The starting design is a 94-residue helical minibinder set against a coat protein from the Fiersviridae. Its second helix lies across the target's β-strands, and its third helix adds contacts alongside. All structures and outcomes described here are computed, and none has been measured.

Target sequence: MGIRANITLTDANPTTPVNRVYYPTEMTGKVLNYVDRTQAIAAGQNKLSVSQVASSASSPTYKVKWKLVNPVLAQSSPSTASGIQPAPQVAYTNLATIDFVLHERATAQERKDLLAQLRDLIDEAIVTNQVESLDLIW

Starting binder sequence: SLLRRMQHKIVKKFKKDMLARVERELKAAKLNANMRMIVQSDVRDVLEVFESEVNDDPKMSIKKVYDLADETADAILKHARKYIRFVEEAAHHD

Predicted structure:
């Protein structure tokens, strides 16, 4: 087992998409963690994690869950009148997960096809309208 | 089997107790709901892996289940306390 490598994910900044480097950090148990340290305050740093469970006699599936977490810090306005600033807090969080449940009997081609369709689905207008414009399906 | 039922009961109780304990520590440290949700989401992921490890070994001794649970609890609490430290450090940084 080798050393985990960085994972670079590109955002959709309208001026120029920004590459965000997620560096491996301390595991939580057997869950692998990565962090994008662009935000100086640790509570607001973006996080990526993966949990993995191999197939077994009692459970014939490989289960892999990727989780991307975007905390957004509350803006604080320094006040020279008060002299005291509140500690930054997470105002809200955006979170996305990808869950793979793959049967041990599935062929490599079947897994490739599933992954390709997932990538294609994410780019479909119905999905991007939901996420980017909050246009729900009715 | 009796062993399998004991394993299941221990895992179920451990998961419930750990989620409740983490929530209590986070609330006592005054983490807001958004931060608590992040931590609890991470805790659930770790607990799922622990449960799968026990389920994957039908002959696992009860001692080994408790040993794994202790290791899991240590990792979970260390992770939760890291988030508590983030709030404490931010409060003193200014």
């Amino acid at each position: 087992m080798g050393i985990r490598a960085n994972i670079t994910l590109t955002d959709a900044n309208p001026t120029t998409p920004v590459n965000r480097v997620y560096y491996p950090t301390e595991m939580t148990g057997k869950v692998l963690n990565y962090v994008d340290r662009t935000q100086a305050i640790a509570a607001g740093q973006n996080k990526l994690s993966v949990s993995q469970v191999a197939s077994s006699a009692s459970s014939p599936t490989y289960k892999v869950k990727w989780k991307l977490v975007n905390p957004v810090l509350a803006q604080s306005s320094p006040s020279t009148a008060s002299g005291i600033q509140p500690a930054p807090q997470v105002a809200y969080t955006n979170l996305a997960t990808i869950d793979f449940v793959l049967h041990e009997r599935a062929t490599a081609q079947e897994r490739k096809d599933l992954l390709a369709q997932l990538r294609d689905l994410i780019d479909e207008a119905i999905v991007t309208n939901q996420v980017e414009s909050l246009d729900l399906i009715w | 089997s009796l062993l399998r039922r004991m394993q299941h009961k221990i895992v179920k109780k451990f998961k419930k107790d750990m989620l409740a304990r983490v929530e209590r520590e986070l609330k006592a440290a005054k983490l807001n709901a958004n931060m608590r949700m992040i931590v609890q989401s991470d805790v659930r992921d770790v607990l799922e892996v622990f449960e799968s490890e026990v389920n994957d070994d039908p002959k696992m001794s009860i001692k080994k289940v408790y040993d794994l649970a202790d290791e899991t609890a240590d990792a979970i609490l260390k992770h939760a306390r890291k988030y508590i430290r983030f709030v404490e450090e931010a409060a003193h940084h200014d």

At one end of helix 2, binder N34, M35, M37 and I38 meet the target around V90 and T93. In the middle, binder D42 and D45 pair with target K47, K65 and K67. Farther along, binder E53 pairs with target K30, and the helix ends beside the target's serine-rich S55–S59 loop.

## Variant 1

The binder mutations are R4→K/A33→S/R85→K/A91→S. R4 grazes target S58 and A91 grazes target A87, while the other two make no lasting contact.

Predicted binding is essentially unchanged, and the starting design remains the current lead. Only S91 still brushes the target, so these peripheral sites appear to tolerate mild substitutions.

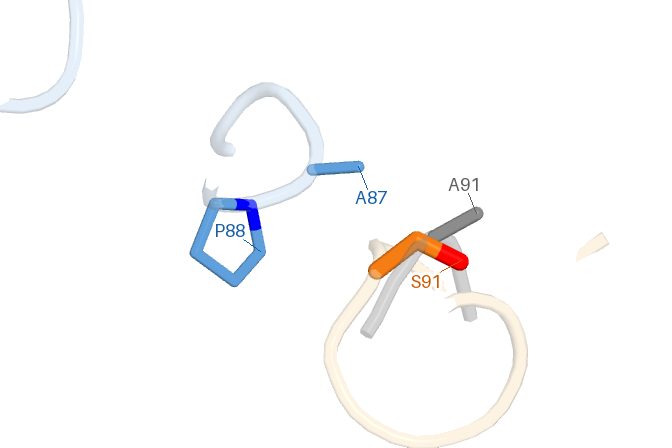
Binder A91→S near target A87 and P88, with the old side chain gray, the new one orange and target residues blue. Here and below, any dashes link polar atoms that lie close in one sampled model; a bond that most other predictions lack is treated as absent in the text.

## Variant 2

In D42→R/D45→L/D56→L/A91→D, the binder gives up D42 and D45, which pair with the target's lysine cluster, and D56, which hydrogen-bonds to target S56. A91 is marginal.

This is expected to be a far weaker binder, and it has no reliable placement on the target. Removing acids and putting arginine among lysines is a plausible cause, though the mutations cannot be separated.

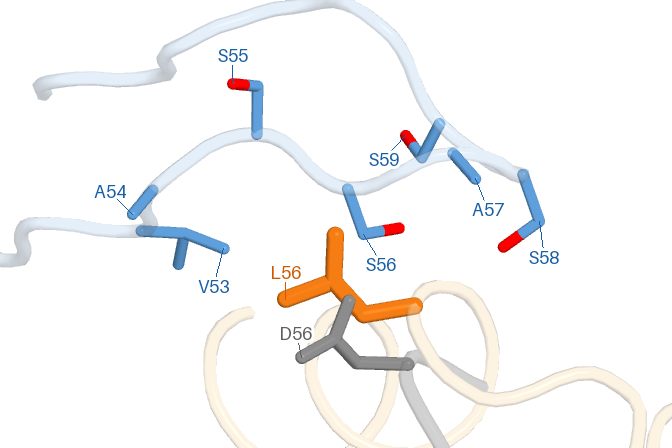
Binder D56→L beside the target stretch from V53 to S59.

## Variant 3

Of the binder residues in R4→S/A28→K/A33→S/I38→T, only I38 is well engaged, resting against target V69, P71 and T93.

The predicted effect is neutral, so the lead stays. T38 keeps V69 and hydrogen-bonds to T93. The binder shifts, and its N34 moves from target V90 and A91 to T93. New polar contacts may offset those lost.

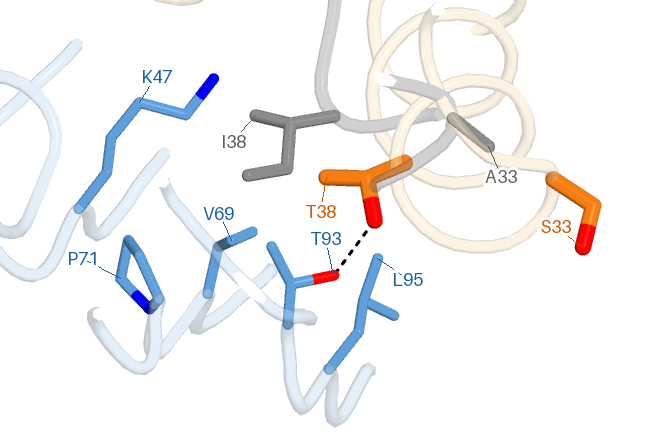
Binder I38→T and A33→S, with target V69, P71 and T93.

## Variant 4

M35→I/E53→T alters binder M35, which lies against target A43 and V90, and binder E53, the partner of target K30.

The pair is predicted to diminish binding. I35 reaches only V90, and T53 merely brushes K30. Both side chains are shorter, and the lost salt bridge or the lost contact with A43 could be responsible.

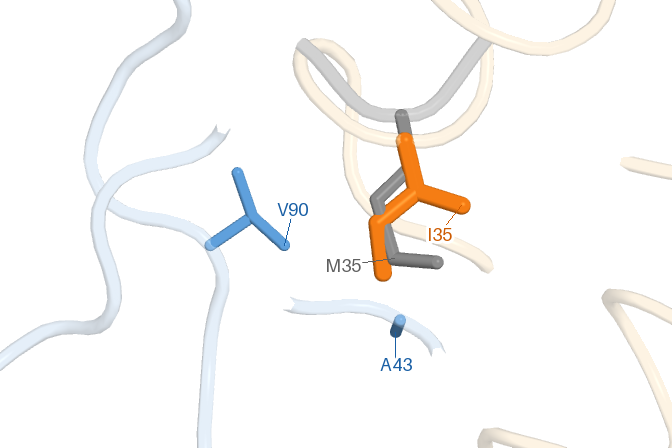
Binder M35→I beside target A43 and V90.

## Variant 5

V46→A/E53→D shortens binder V46, which sits against target T28 and V31, and again changes the partner of target K30.

A weaker binder is expected. D53 preserves the salt bridge, but A46 hardly reaches its neighbours. Poorer hydrophobic filling is a likely cost, although the shorter acid may contribute.

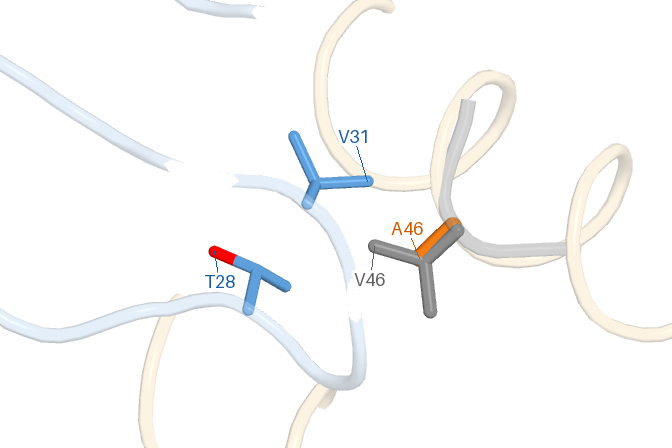
Binder V46→A facing target T28 and V31.

## Variant 6

The binder receives N34→M/I38→H/S41→W/A91→W. N34 hydrogen-bonds to the backbone of target A91, I38 covers the target's V69 patch, and S41 hydrogen-bonds to target K67. Binder A91 sits at the rim.

Predicted binding falls sharply, and no trustworthy arrangement emerges. Bulkier side chains may crowd the helix off the strands while removing hydrogen bonds, but no single mutation can be blamed.

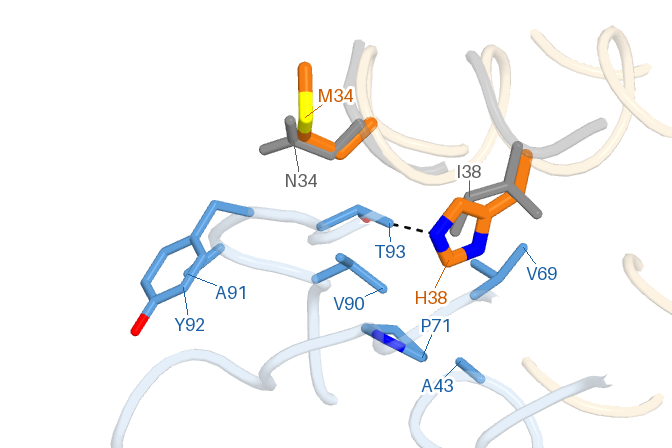
Binder I38→H and N34→M, with target V69, P71 and V90 to T93.

## Variant 7

N32→D/D45→E/E53→D/A75→M changes binder N32, which hydrogen-bonds to the backbone of target V90, and the acids facing target K65, K67 and K30. Binder A75 skims target T28 and G29.

The set is predicted to diminish binding greatly, leaving the binder's position uncertain. Aspartate cannot donate a hydrogen bond as asparagine does, and methionine may be too large at 75. Acid length could also matter.

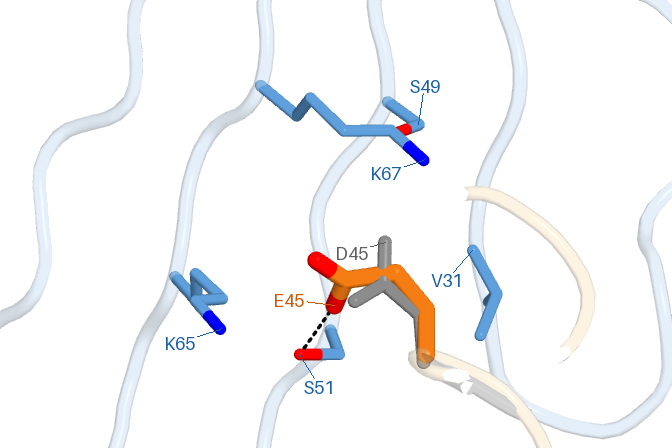
Binder D45→E near target K65 and K67.

## Variant 8

In S52→D/F86→Q, binder S52 touches target V53, and binder F86 rests on target A42 and A43.

This variant is predicted to boost binding and becomes the current lead. D52 keeps V53 and adds a salt bridge to target K63, while Q86 retains only A42. Binder E48 and K82 also pair with target K65 and E26, respectively. The wider charge network plausibly explains the gain.

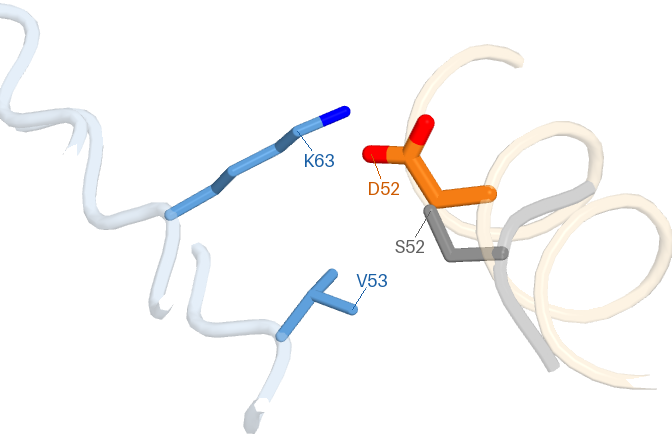
Binder S52→D with target V53 and K63.

## Variant 9

D56→T/D94→E is made on the new lead, where binder D56 hydrogen-bonds to target S58 and S59, and the terminal D94 grazes target G83 and Q85.

The result is expected to be a weaker binder. T56 makes backbone hydrogen bonds to the loop but loses the bond to S59, and E94 has no steady contact. A branched threonine may suit this loop less well than aspartate.

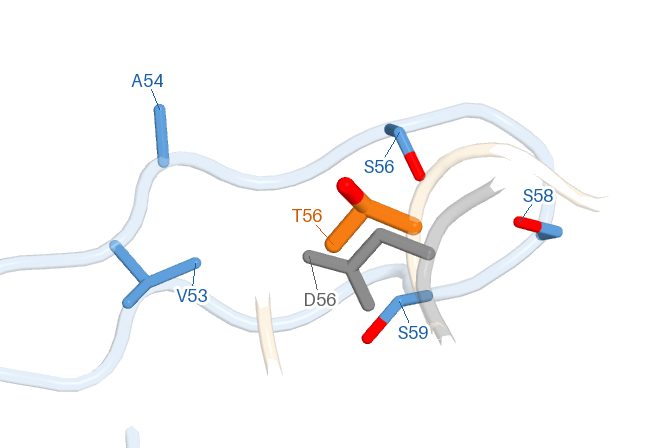
Binder D56→T beside target S56, S58 and S59.

## Variant 10

V49→I/D52→G changes binder V49, which leans on target K30, and binder D52, which engages target V53 and K63.

Binding is predicted to diminish. I49 adds target V31 and S51, but G52 loses the salt bridge, and the binder shifts so that its N34 moves to target T93. Glycine offers no reach and favors helices poorly, which probably outweighs the added contact.

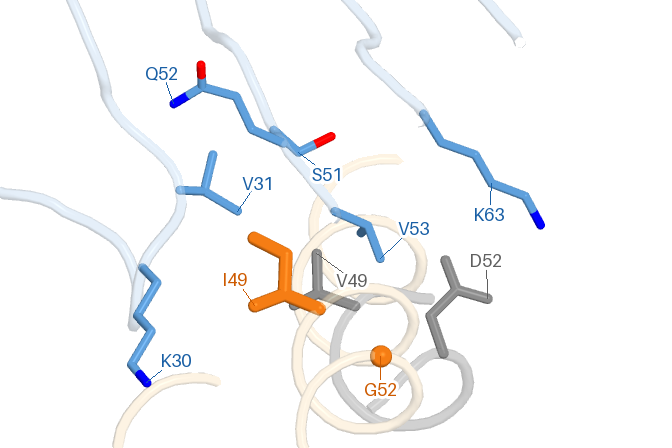
Binder V49→I and D52→G, with target K30, V31, S51, V53 and K63.

## Variant 11

Among the binder sites in M6→E/K30→N/D56→N/K64→E, only D56 holds the target, through S58 and S59.

A stronger binder is expected, and it takes over as the current lead. N56 keeps those hydrogen bonds and adds others to target A54 and S56. An amide both donates and accepts, which suits a loop of exposed backbone and hydroxyls. The other mutations make no contact, but their added negative charge might help near the target's lysines.

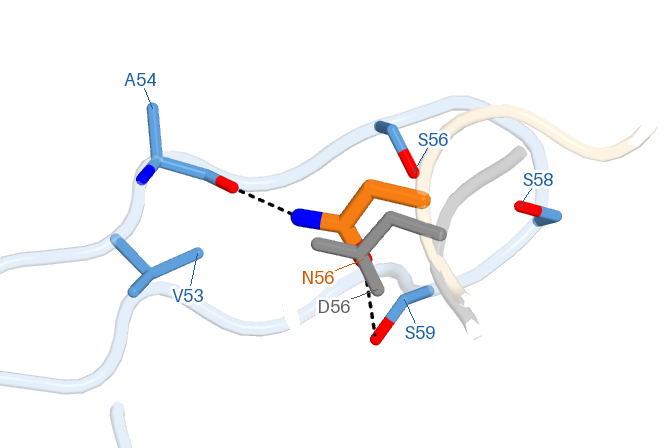
Binder D56→N with target A54, S56, S58 and S59.

## Variant 12

S41→N/N55→D replaces binder S41, hydrogen-bonded to target K67, and binder N55, whose backbone bonds to target S58.

Predicted binding holds level, and the lead is retained. D55 keeps the backbone bond, which needs no particular side chain. N41 only brushes target K67 and L95, suggesting that the serine's hydrogen bonds are dispensable.

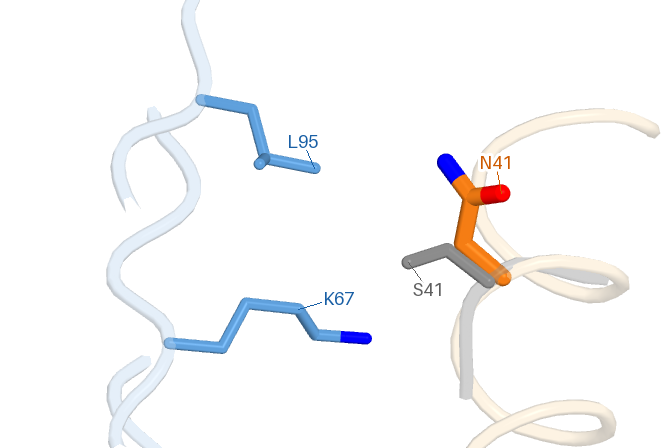
Binder S41→N near target K67 and L95.

## Variant 13

N30→G/D52→K changes binder N30, which has no lasting contact, and reverses the charge of binder D52, the partner of target K63.

The pair is predicted to boost binding and becomes the current lead. K52 lies along target V53 and K63 and hydrogen-bonds to target S59 and the backbone of T61. Since both aspartate and lysine appear in improved designs, reaching a polar partner seems to matter more than charge. G30 stays clear of the target, though it could affect the binder's loop.

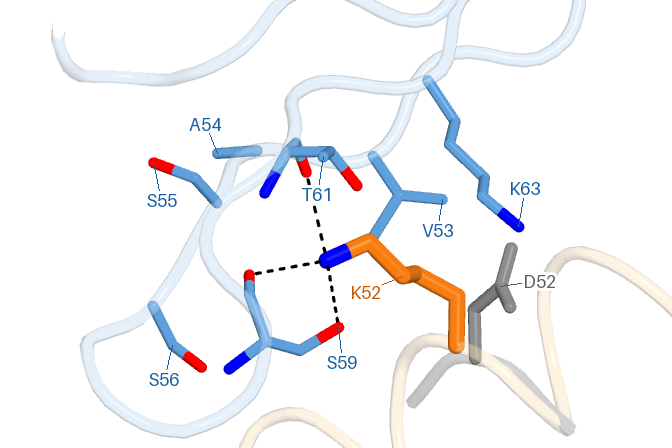
Binder D52→K with target V53, S59, T61 and K63.

## Variant 14

E53→A/K78→A trims binder E53, paired with target K30, and binder K78, paired with target E26.

This is expected to be a much weaker binder. Neither alanine holds the target, and binder E48 also loses target K65. The removed salt bridges probably help anchor helices 2 and 3 to the same target loop.

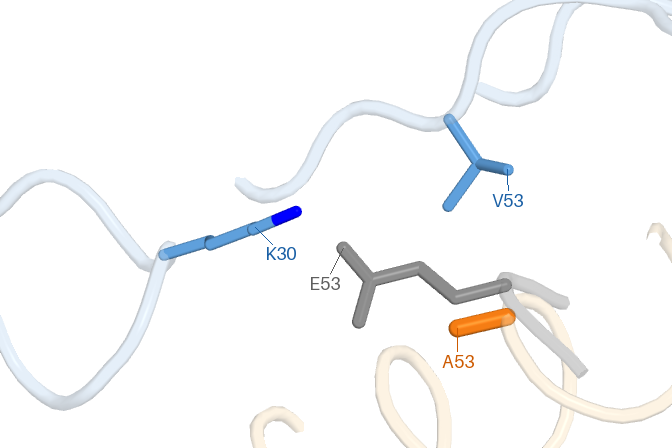
Binder E53→A near target K30 and V53.

## Variant 15

In M35→N/E48→W, binder M35 rests against target Q89 and V90, and binder E48 pairs with target K65.

Predicted binding declines. N35 hydrogen-bonds to the backbone of V90, and W48 lies against target S51 and K63. These contacts apparently fail to repay the loss of the salt bridge and of methionine's reach.

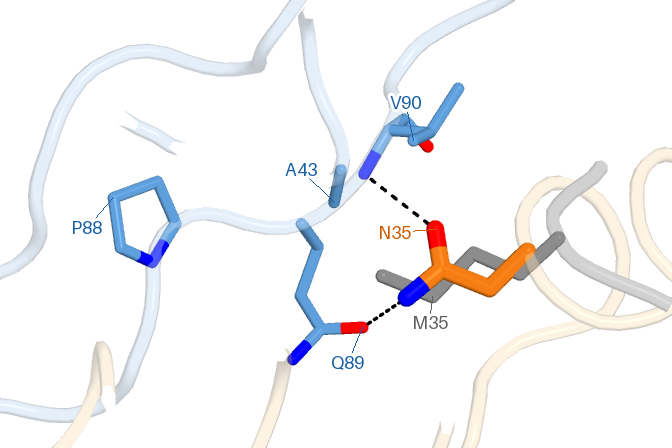
Binder M35→N beside target Q89 and V90.

## Variant 16

N32→G/N34→E replaces the binder asparagines that hydrogen-bond to the target backbone at V90 and, for N34, at A91 too.

The changes are predicted to diminish binding. G32 makes no steady contact, while E34 bonds to target T93 instead. Because N34 moves to T93 without evident cost in variant 3, the loss of N32 or the new charge may be the larger problem.

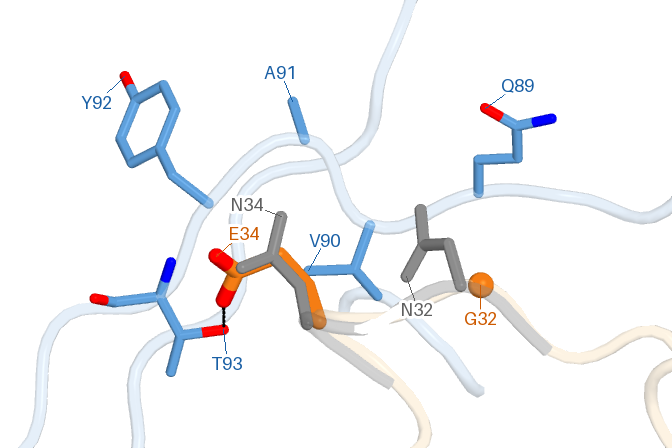
Binder N34→E and N32→G along target Q89 to T93.

## Variant 17

M37→A/D57→N alters binder M37, which lies on target T93, and binder D57, which skims target S58.

A weaker binder is expected. Neither replacement keeps a contact, and binder I38 loses target V69. Methionine may help seat this end of the helix, although the lost charge at 57 could also count.

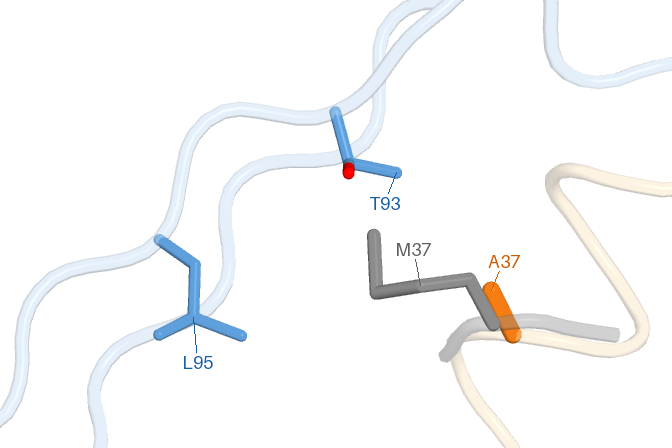
Binder M37→A near target T93 and L95.

## Variant 18

E53→D/K82→M changes binder E53, which both lies against and pairs with target K30, and binder K82, which pairs with target E26.

Predicted binding drops steeply. D53 keeps the salt bridge but not the close packing, and M82 loses the target. Both losses may contribute. Every variant that alters E53 fares worse, though always alongside other mutations.

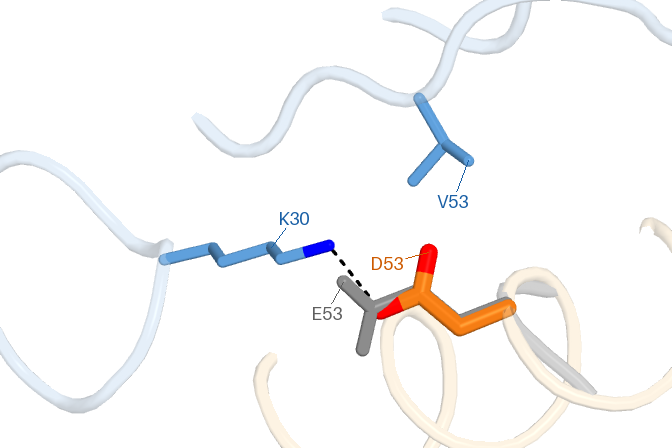
Binder E53→D near target K30 and V53.

## What the predictions favor

The best design is variant 13, which is expected to be a far stronger binder than the start and has a confidently modelled interface. It carries M6→E/K30→G/S52→K/D56→N/K64→E/F86→Q.

Final binder sequence: SLLRREQHKIVKKFKKDMLARVERELKAAGLNANMRMIVQSDVRDVLEVFEKEVNNDPKMSIKEVYDLADETADAILKHARKYIRQVEEAAHHD

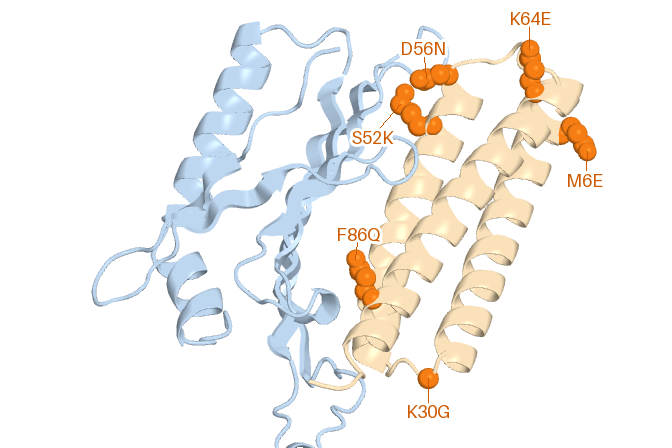
The final complex, with the target pale blue, the binder pale orange and side chains that differ from the start as orange spheres.

The predictions favor a helix that matches the target's charges: binder D42, D45 and E48 opposite target K47, K65 and K67, and a glutamate at 53 opposite target K30. On helix 3, they favor lysines at 78 and 82 facing target E26.

At the target's serine-rich loop, the preferred binder residues are a long, hydrogen-bonding lysine at 52 and an asparagine at 56. At the other end, binder N32 and N34 bond to the backbone around target V90, while M35, M37 and I38 cover target V90, T93 and V69. Binder V46 fills the space by target T28 and V31.

Binder positions 4, 33, 55 and 85 appear tolerant, as do 38 and 41 for modest polar substitutions. The predictions argue against removing the salt bridges, shortening E53, trimming hydrophobic contacts to alanine, placing glycine at 52 or crowding the strands with bulky residues. Since every variant combines mutations, each single-position preference remains an inference.